Substitutions in a nanobody against a Coxiella burnetii S1 domain

The target was the S1 motif domain of polyribonucleotide nucleotidyltransferase from Coxiella burnetii.

Target sequence: GKVYEGTVVKITDFGAFVQILPNTQGLVHISQIAQERVENVRDYLEEGQVIRVKVIEIDRQGRVRLSMK

Starting nanobody, numbered sequentially along the chain: EVQLLESGGGEVQPGGSLRLSCAASGFTISDYHLSWYRQAPGKQREWVSVILTTGMTFYAESVKGRFTISRDNAKNTLYLQMSSLRAEDTAVYYCVRQYPVVGLKDKRGRNYWGQGTLVTVKP

In silico complex, binder last:
């Protein structure tokens, strides 16, 4: 878990892609946005928004998974 | 007390350049994340670029390689250098002071927006 201030670059139905370093994007899954159940990502996030995220996993394909929790 | 005053907009030919400025007062710009957003007629507001307190910068894909965000801490001023301008860049451009979002449902009223400056790229 290293913590970054990342910038939301794309919103999807299942979460948000977040730029954390010049060459690194990760995904905040909808389940990782808040402690309560999130029904709609856009109720919480928008493109361009700066958010605090923690790296929770890097998978075998190198995909970075992030959490706002 | 907090003010963001954009300037530098105008008419430009395709392929041209403009530099937008945002003079800030009532706060120290290096203490905040600062952004440019734009809104074209009939379209939703669109993020353009951000400069973080660390000095790290990020860009929307549509402007990457053509626009450069920067700041001058001594003048308390944010800039957007725009080059290779296209008709699609026509919009009102806004300077925005950002707060980091921390897992909250309602984020209304957290950002402070300037009045905007119009950029028109002639067809």
């Amino acid at each position: 878990g290293k913590v970054y201030e990342g910038t939301v670059v794309k919103i999807t139905d299942f979460g948000a892609f977040v730029q954390i370093l010049p060459n690194t994007q990760g995904l905040v899954h909808i389940s990782q946005i808040a402690q309560e159940r999130v029904e709609n990502v856009r109720d919480y996030l928008e493109e361009g928004q700066v958010i605090r995220v923690k790296v929770i996993e890097i998978d075998r394909q190198g995909r970075v998974r992030l959490s706002m929790k | 007390e907090v003010q963001l005053l954009e300037s530098g907009g105008g008419e430009v030919q395709p392929g041209g350049s403009l530099r937008l400025s945002c003079a800030a007062s009532g706060f120290t710009i290096s203490d905040y994340h600062l952004s440019w957003y734009r809104q074209a007629p009939g379209k939703q507001r669109e993020w353009v670029s951000v400069i973080l307190t660390t000095g790290m910068t990020f860009y929307a894909e549509s402007v990457k390689g053509r626009f450069t965000i920067s700041r001058d801490n001594a003048k308390n001023t944010l800039y957007l250098q725009m080059s290779s301008l296209r008709a699609e860049d026509t919009a009102v451009y806004y300077c925005v002071r950002q707060y980091p979002v921390v897992g909250l449902k309602d984020k209304r009223g957290r950002n402070y927006w300037g009045q905007g400056t119009l950029v028109t790229v002639k067809p």

All structures and changes in binding described here were computed predictions, not measurements.

The first step, F58N in the nanobody's CDR2 loop, was predicted to be beneficial. Phenylalanine had rested against target Q19 and L21. Asparagine gave up L21, kept Q19 and formed a hydrogen bond with target T7, suggesting that a small amide suited this polar patch better than an aromatic ring. F58N became part of the parent sequence, the best design so far.

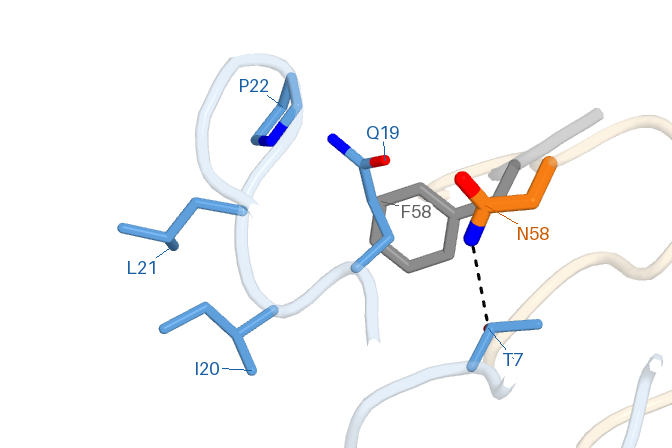
F58N beside target T7, Q19 and L21, with the old side chain in gray, the new one in orange and target residues in blue. These views use one predicted model apiece and draw its polar contacts as dashes; only those that persist from model to model count as bonds in the text.

R108P, in CDR3, was predicted to be neutral. Arginine had made no lasting contact with the target, and proline only grazed target Q49, so little was gained or lost. The parent sequence kept R108.

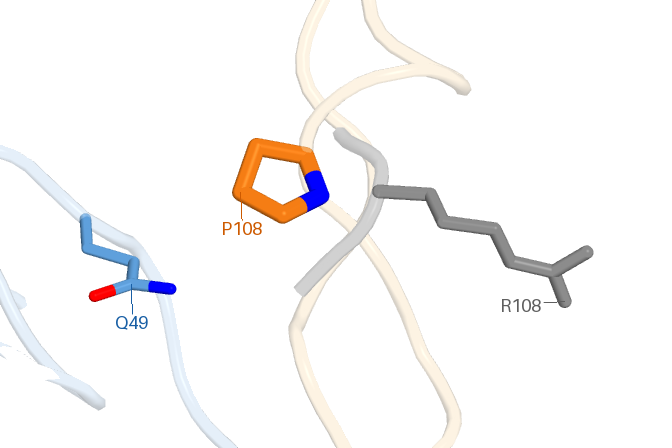
R108P near target Q49, with the old binder overlaid on the new pose.

Back in CDR2, the prediction for N58D was deleterious. Aspartate still touched target Q19 but lost the hydrogen bond and packing with T7. It resembles asparagine in shape but is negatively charged and lacks the amide's hydrogen bond donor, either of which could explain the loss. N58 stayed.

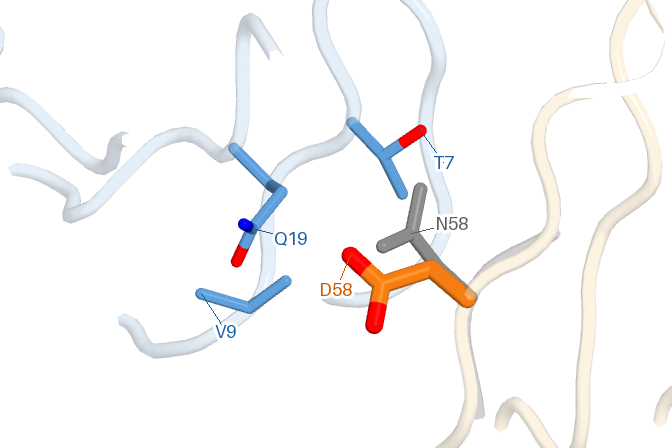
N58D with target T7, V9 and Q19.

The CDR3 substitution K105H came out neutral in the prediction and was not kept. Neither lysine nor histidine engaged the target consistently, which probably explained the indifference.

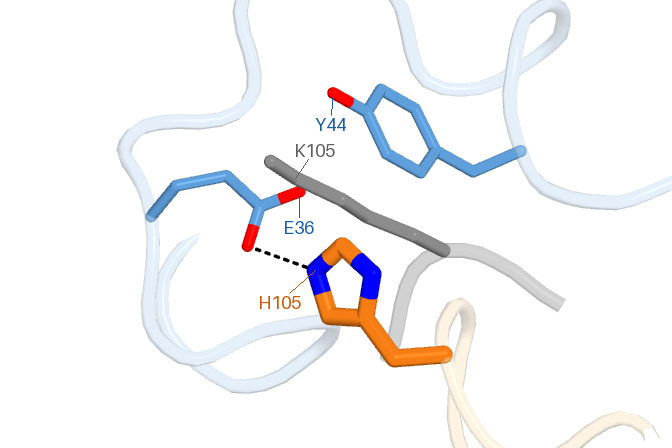
K105H with target E36 and Y44.

Q98S, near the start of CDR3, was predicted to be deleterious. Glutamine had formed hydrogen bonds with the backbone of target G48 and V50, whereas serine had no stable contact. Serine is also polar, but it was probably too short to reach that strand. Q98 was retained.

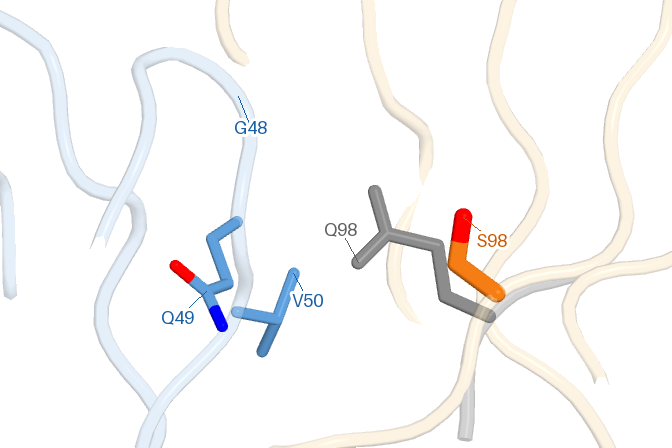
Q98S beside target G48, Q49 and V50.

Pairing N58D with a CDR3 substitution, as N58D/L104N, was predicted to be strongly deleterious. Position 58 lost its hold on target T7 and Q19, and asparagine at 104 did not replace leucine's hydrophobic contacts with target I33 and A34. The nanobody shifted, and its H33 lost a hydrogen bond to target E5. N58D alone had cost less, so L104N probably added to the damage. The pair was discarded.

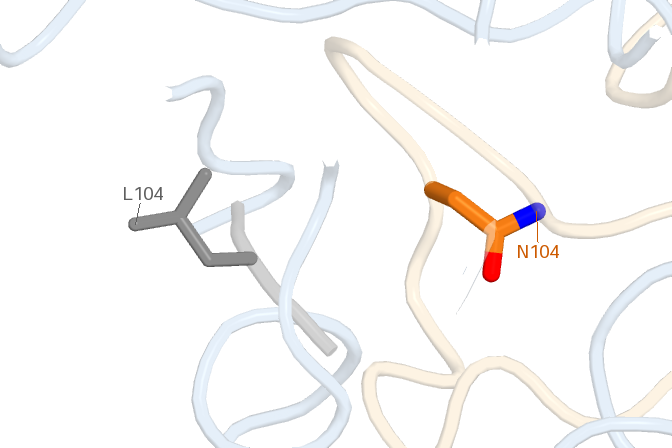
L104N with the old binder overlaid on the new pose and no target residue close enough to draw.

V50L/M56V, both in CDR2, was also predicted to be strongly deleterious and was dropped. In the parent sequence, nanobody V50 lay against target T7, and M56 against target Q19, L21 and P22. The variant could not be placed reliably on the target, leaving no new contacts to interpret. Leucine may have crowded T7, or valine may have lacked methionine's reach.

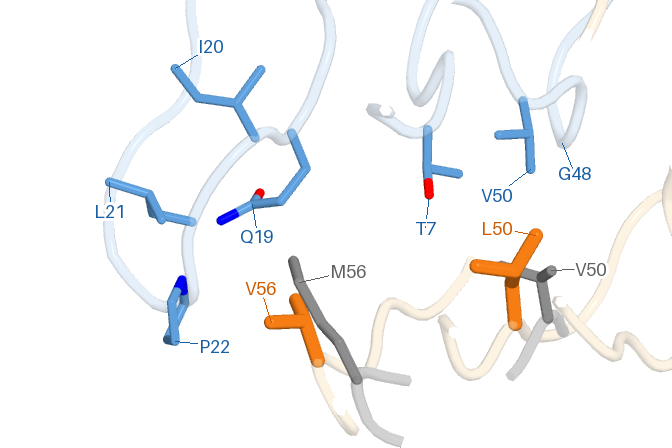
V50L/M56V with target T7, Q19, L21 and P22.

For V102I in CDR3, the predicted effect was neutral. Both side chains leaned on target R52, and the extra carbon apparently added nothing useful. Valine stayed.

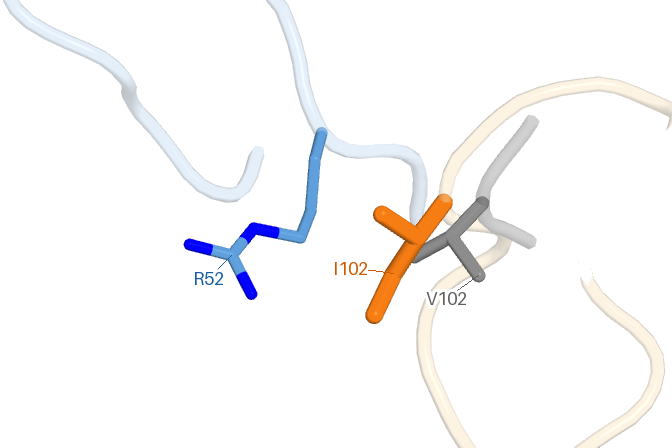
V102I beside target R52.

The next step, N58K/V101Y, was predicted to be strongly deleterious. N58 had supplied the hydrogen bond to target T7, while V101 in CDR3 had touched target Q49 and I51 and paired its backbone with that of target V50. No dependable binding arrangement emerged for the variant. A long, charged lysine may have fitted poorly beside T7, but this step could not separate the two substitutions. The parent sequence was unchanged.

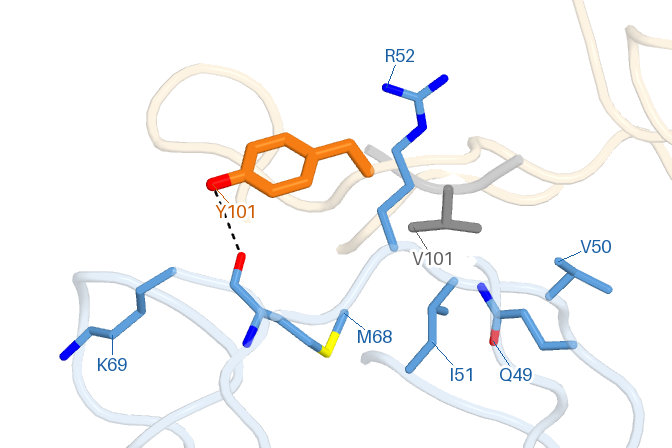
V101Y with target Q49, V50, I51 and R52.

In CDR2, L52Y was predicted to be deleterious. Leucine had made a hydrophobic contact with target V50. Tyrosine kept it, reached target G6 and formed hydrogen bonds with the side chain and backbone of T7. Meanwhile, nanobody N58 lost T7 and bonded to target Q19 instead. The tyrosine seemed to compete with N58 for the same partner, so its new bonds may have displaced a better arrangement. L52 remained.

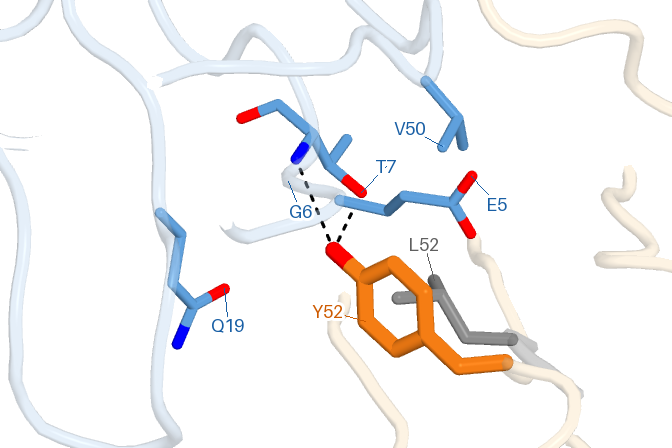
L52Y among target G6, T7, Q19 and V50.

Q98H drew a strongly deleterious prediction and was rejected. Glutamine had held the backbone of target G48 and V50, but with histidine the nanobody's position became uncertain. Together with Q98S, this suggested that the site needed glutamine's reach and amide geometry, which neither a short hydroxyl nor a rigid ring reproduced.

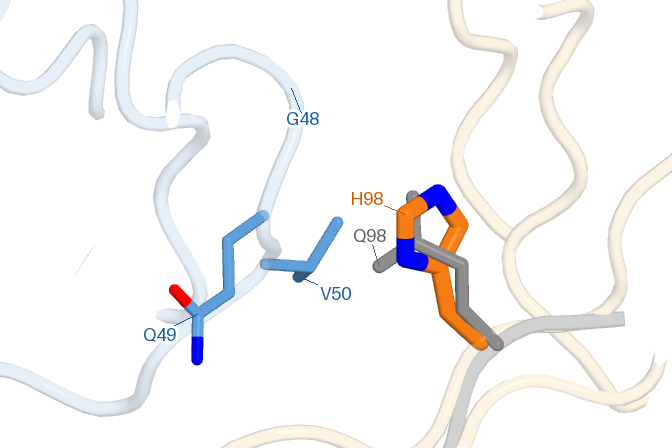
Q98H beside target G48, Q49 and V50.

V101Y/K105R, both in CDR3, was predicted to be beneficial. The contacts did not explain why. Tyrosine lost valine's interactions with target Q49, V50 and I51 without establishing its own, and arginine merely brushed target Y44. Neither substitution could be credited alone, although the result made N58K the likelier culprit in N58K/V101Y. Both joined F58N in the parent sequence.

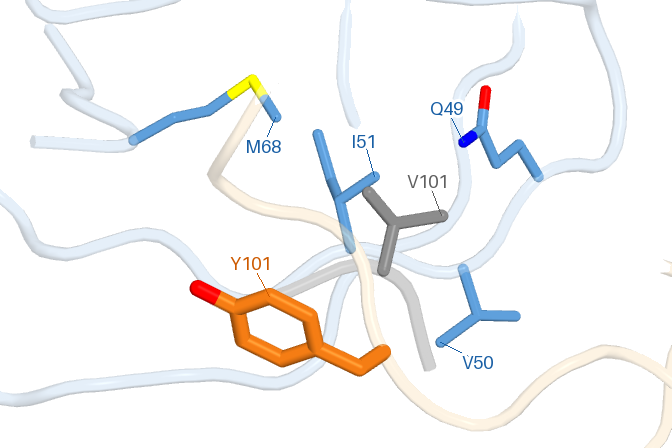
V101Y with target Q49, V50, I51 and M68.

Against this new parent sequence, L52F/G103L was predicted to be strongly deleterious. L52 had touched target E5 and V50, and phenylalanine kept only E5. In CDR3, G103 had lacked a regular partner, and leucine only skimmed target M68. Nanobody N58 lost its bond to target T7, and Q98 its bond to the backbone of target V50. As with L52Y, a ring at 52 may have disturbed N58, though G103L could also have contributed. Neither was kept.

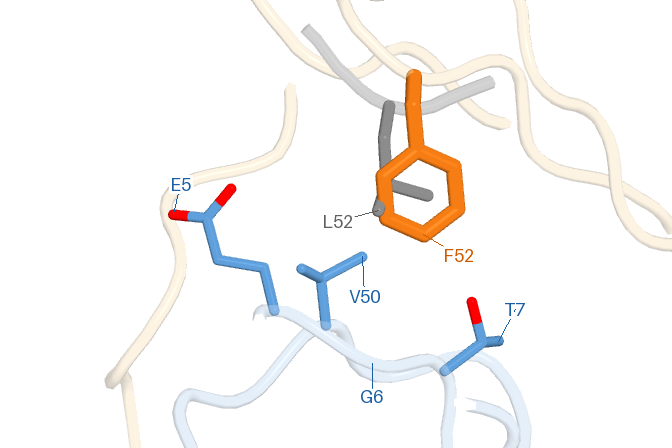
L52F with target E5, G6, T7 and V50.

D106G, in CDR3, was predicted to be strongly beneficial. Aspartate had made no persistent contact, and glycine itself scarcely reached target R52. The larger change was in the preceding residues of the loop: Y101 now lay against R52, V102 paired with it backbone to backbone, and the backbone of G103 also formed a hydrogen bond to it. Glycine permits backbone angles that other residues resist, so it may have let the loop settle along the target strand. D106G was carried forward.

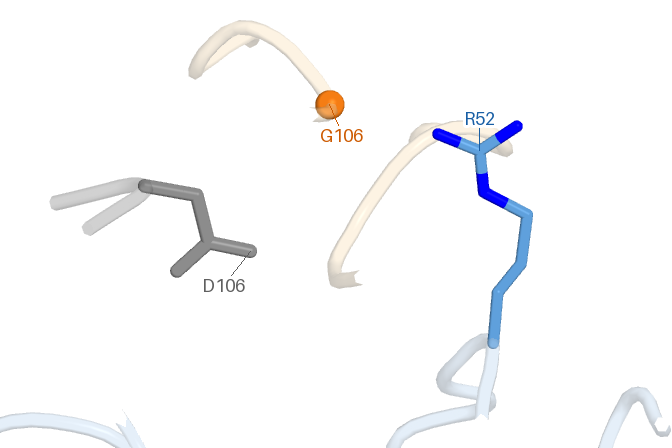
D106G near target R52, with the old binder overlaid on the new pose.

The prediction for V50Y/G103S was strongly deleterious. Nanobody V50 had touched target T7, whereas tyrosine met target V50, and serine at 103 lost the backbone bond to target R52. The nanobody moved, separating its H33 from target E5 and its framework W47 from target T7 and V9. As with V50L, extra bulk at 50 was a plausible problem, but neither was tested alone. The pair was set aside.

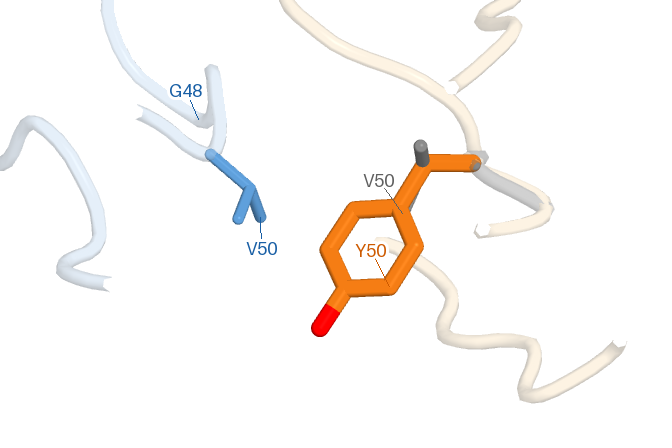
V50Y near target G48 and V50, with the old binder overlaid on the new pose.

M56T/G103V was likewise predicted to be strongly deleterious and was not adopted. Threonine lost methionine's hydrophobic contacts with target L21 and P22, while valine at 103 traded the bond to target R52 for a glancing contact with Y44. The binding position changed, and nanobody V102 and L104 also let go of R52. A new salt bridge from nanobody R108 to target E46 evidently did not compensate.

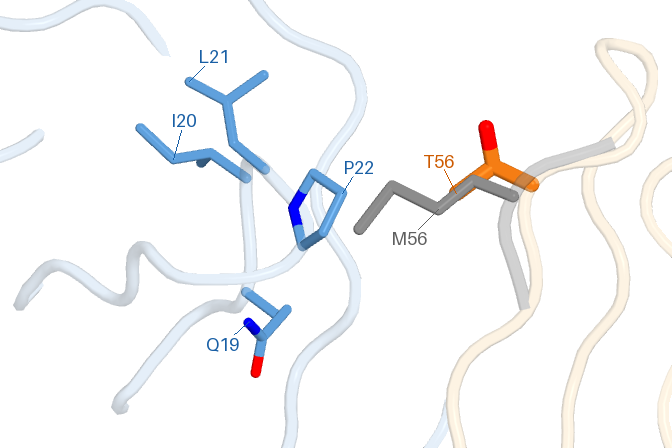
M56T beside target Q19, L21 and P22.

Within CDR3, P100L/G103I was predicted to be strongly deleterious. Proline had lightly touched target E5 and R52, and leucine only brushed E5. Isoleucine at 103 rested on target R52 but lacked glycine's backbone bond, and nanobody V102 lost its pairing with R52 as well. Proline and glycine both shape loops, so either replacement could have pulled CDR3 out of position. The parent sequence stood.

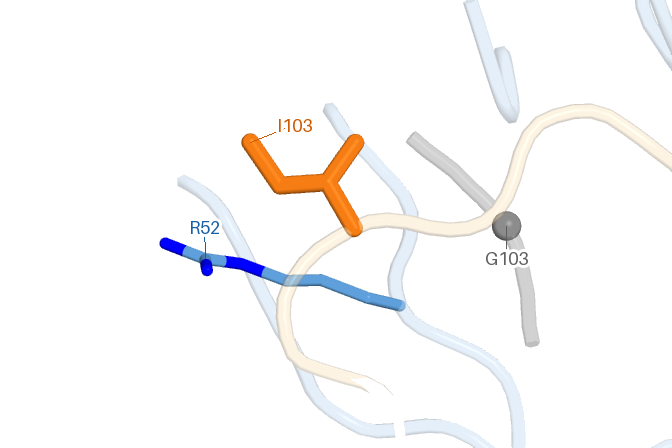
G103I near target R52, with the old binder overlaid on the new pose.

The best design overall carried F58N/V101Y/K105R/D106G. It was predicted to bind far better than the starting nanobody, with a confidently modelled interface.

Final sequence: EVQLLESGGGEVQPGGSLRLSCAASGFTISDYHLSWYRQAPGKQREWVSVILTTGMTNYAESVKGRFTISRDNAKNTLYLQMSSLRAEDTAVYYCVRQYPYVGLRGKRGRNYWGQGTLVTVKP

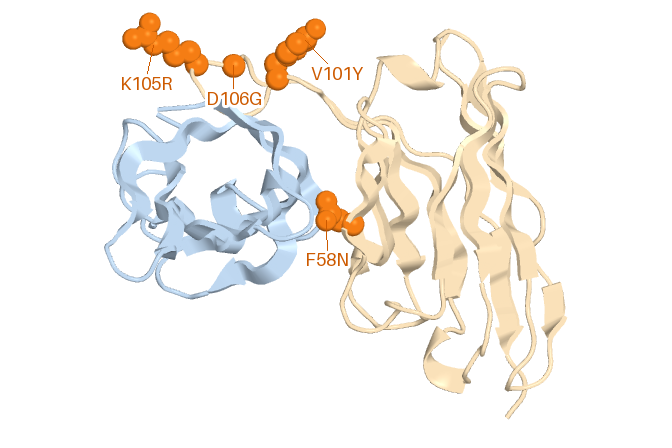
The final complex, with the target in pale blue, the nanobody in pale orange and the side chains that differ from the start as orange spheres.

Taken together, the predictions favored a binder that combined hydrogen bonds to the target's strands with closely fitted hydrophobic side chains. The clearest preferences were for neutral amides: asparagine at 58 facing target T7, and glutamine at 98 reaching the backbone of target G48 and V50. Around them, nanobody V50, L52 and M56 supplied nonaromatic packing against target T7, V50 and the L21 and P22 patch, respectively. Several nanobody residues supported the interface but were never varied: H33 bonded to target E5, Y37 bonded to the backbone of target E47, R45 formed a salt bridge with target E46, and W47 covered target T7 and V9.

In CDR3, the predictions favored a loop able to lie along target R52, with glycine at 106, probably glycine at 103, and a hydrophobic L104 among target V3, V53 and M68. They disfavored charge at 58, aromatic rings at 52, and serine or histidine at 98. Larger residues at 50, shorter ones at 56 and replacements for G103 also looked unfavorable, although that evidence came only from paired substitutions.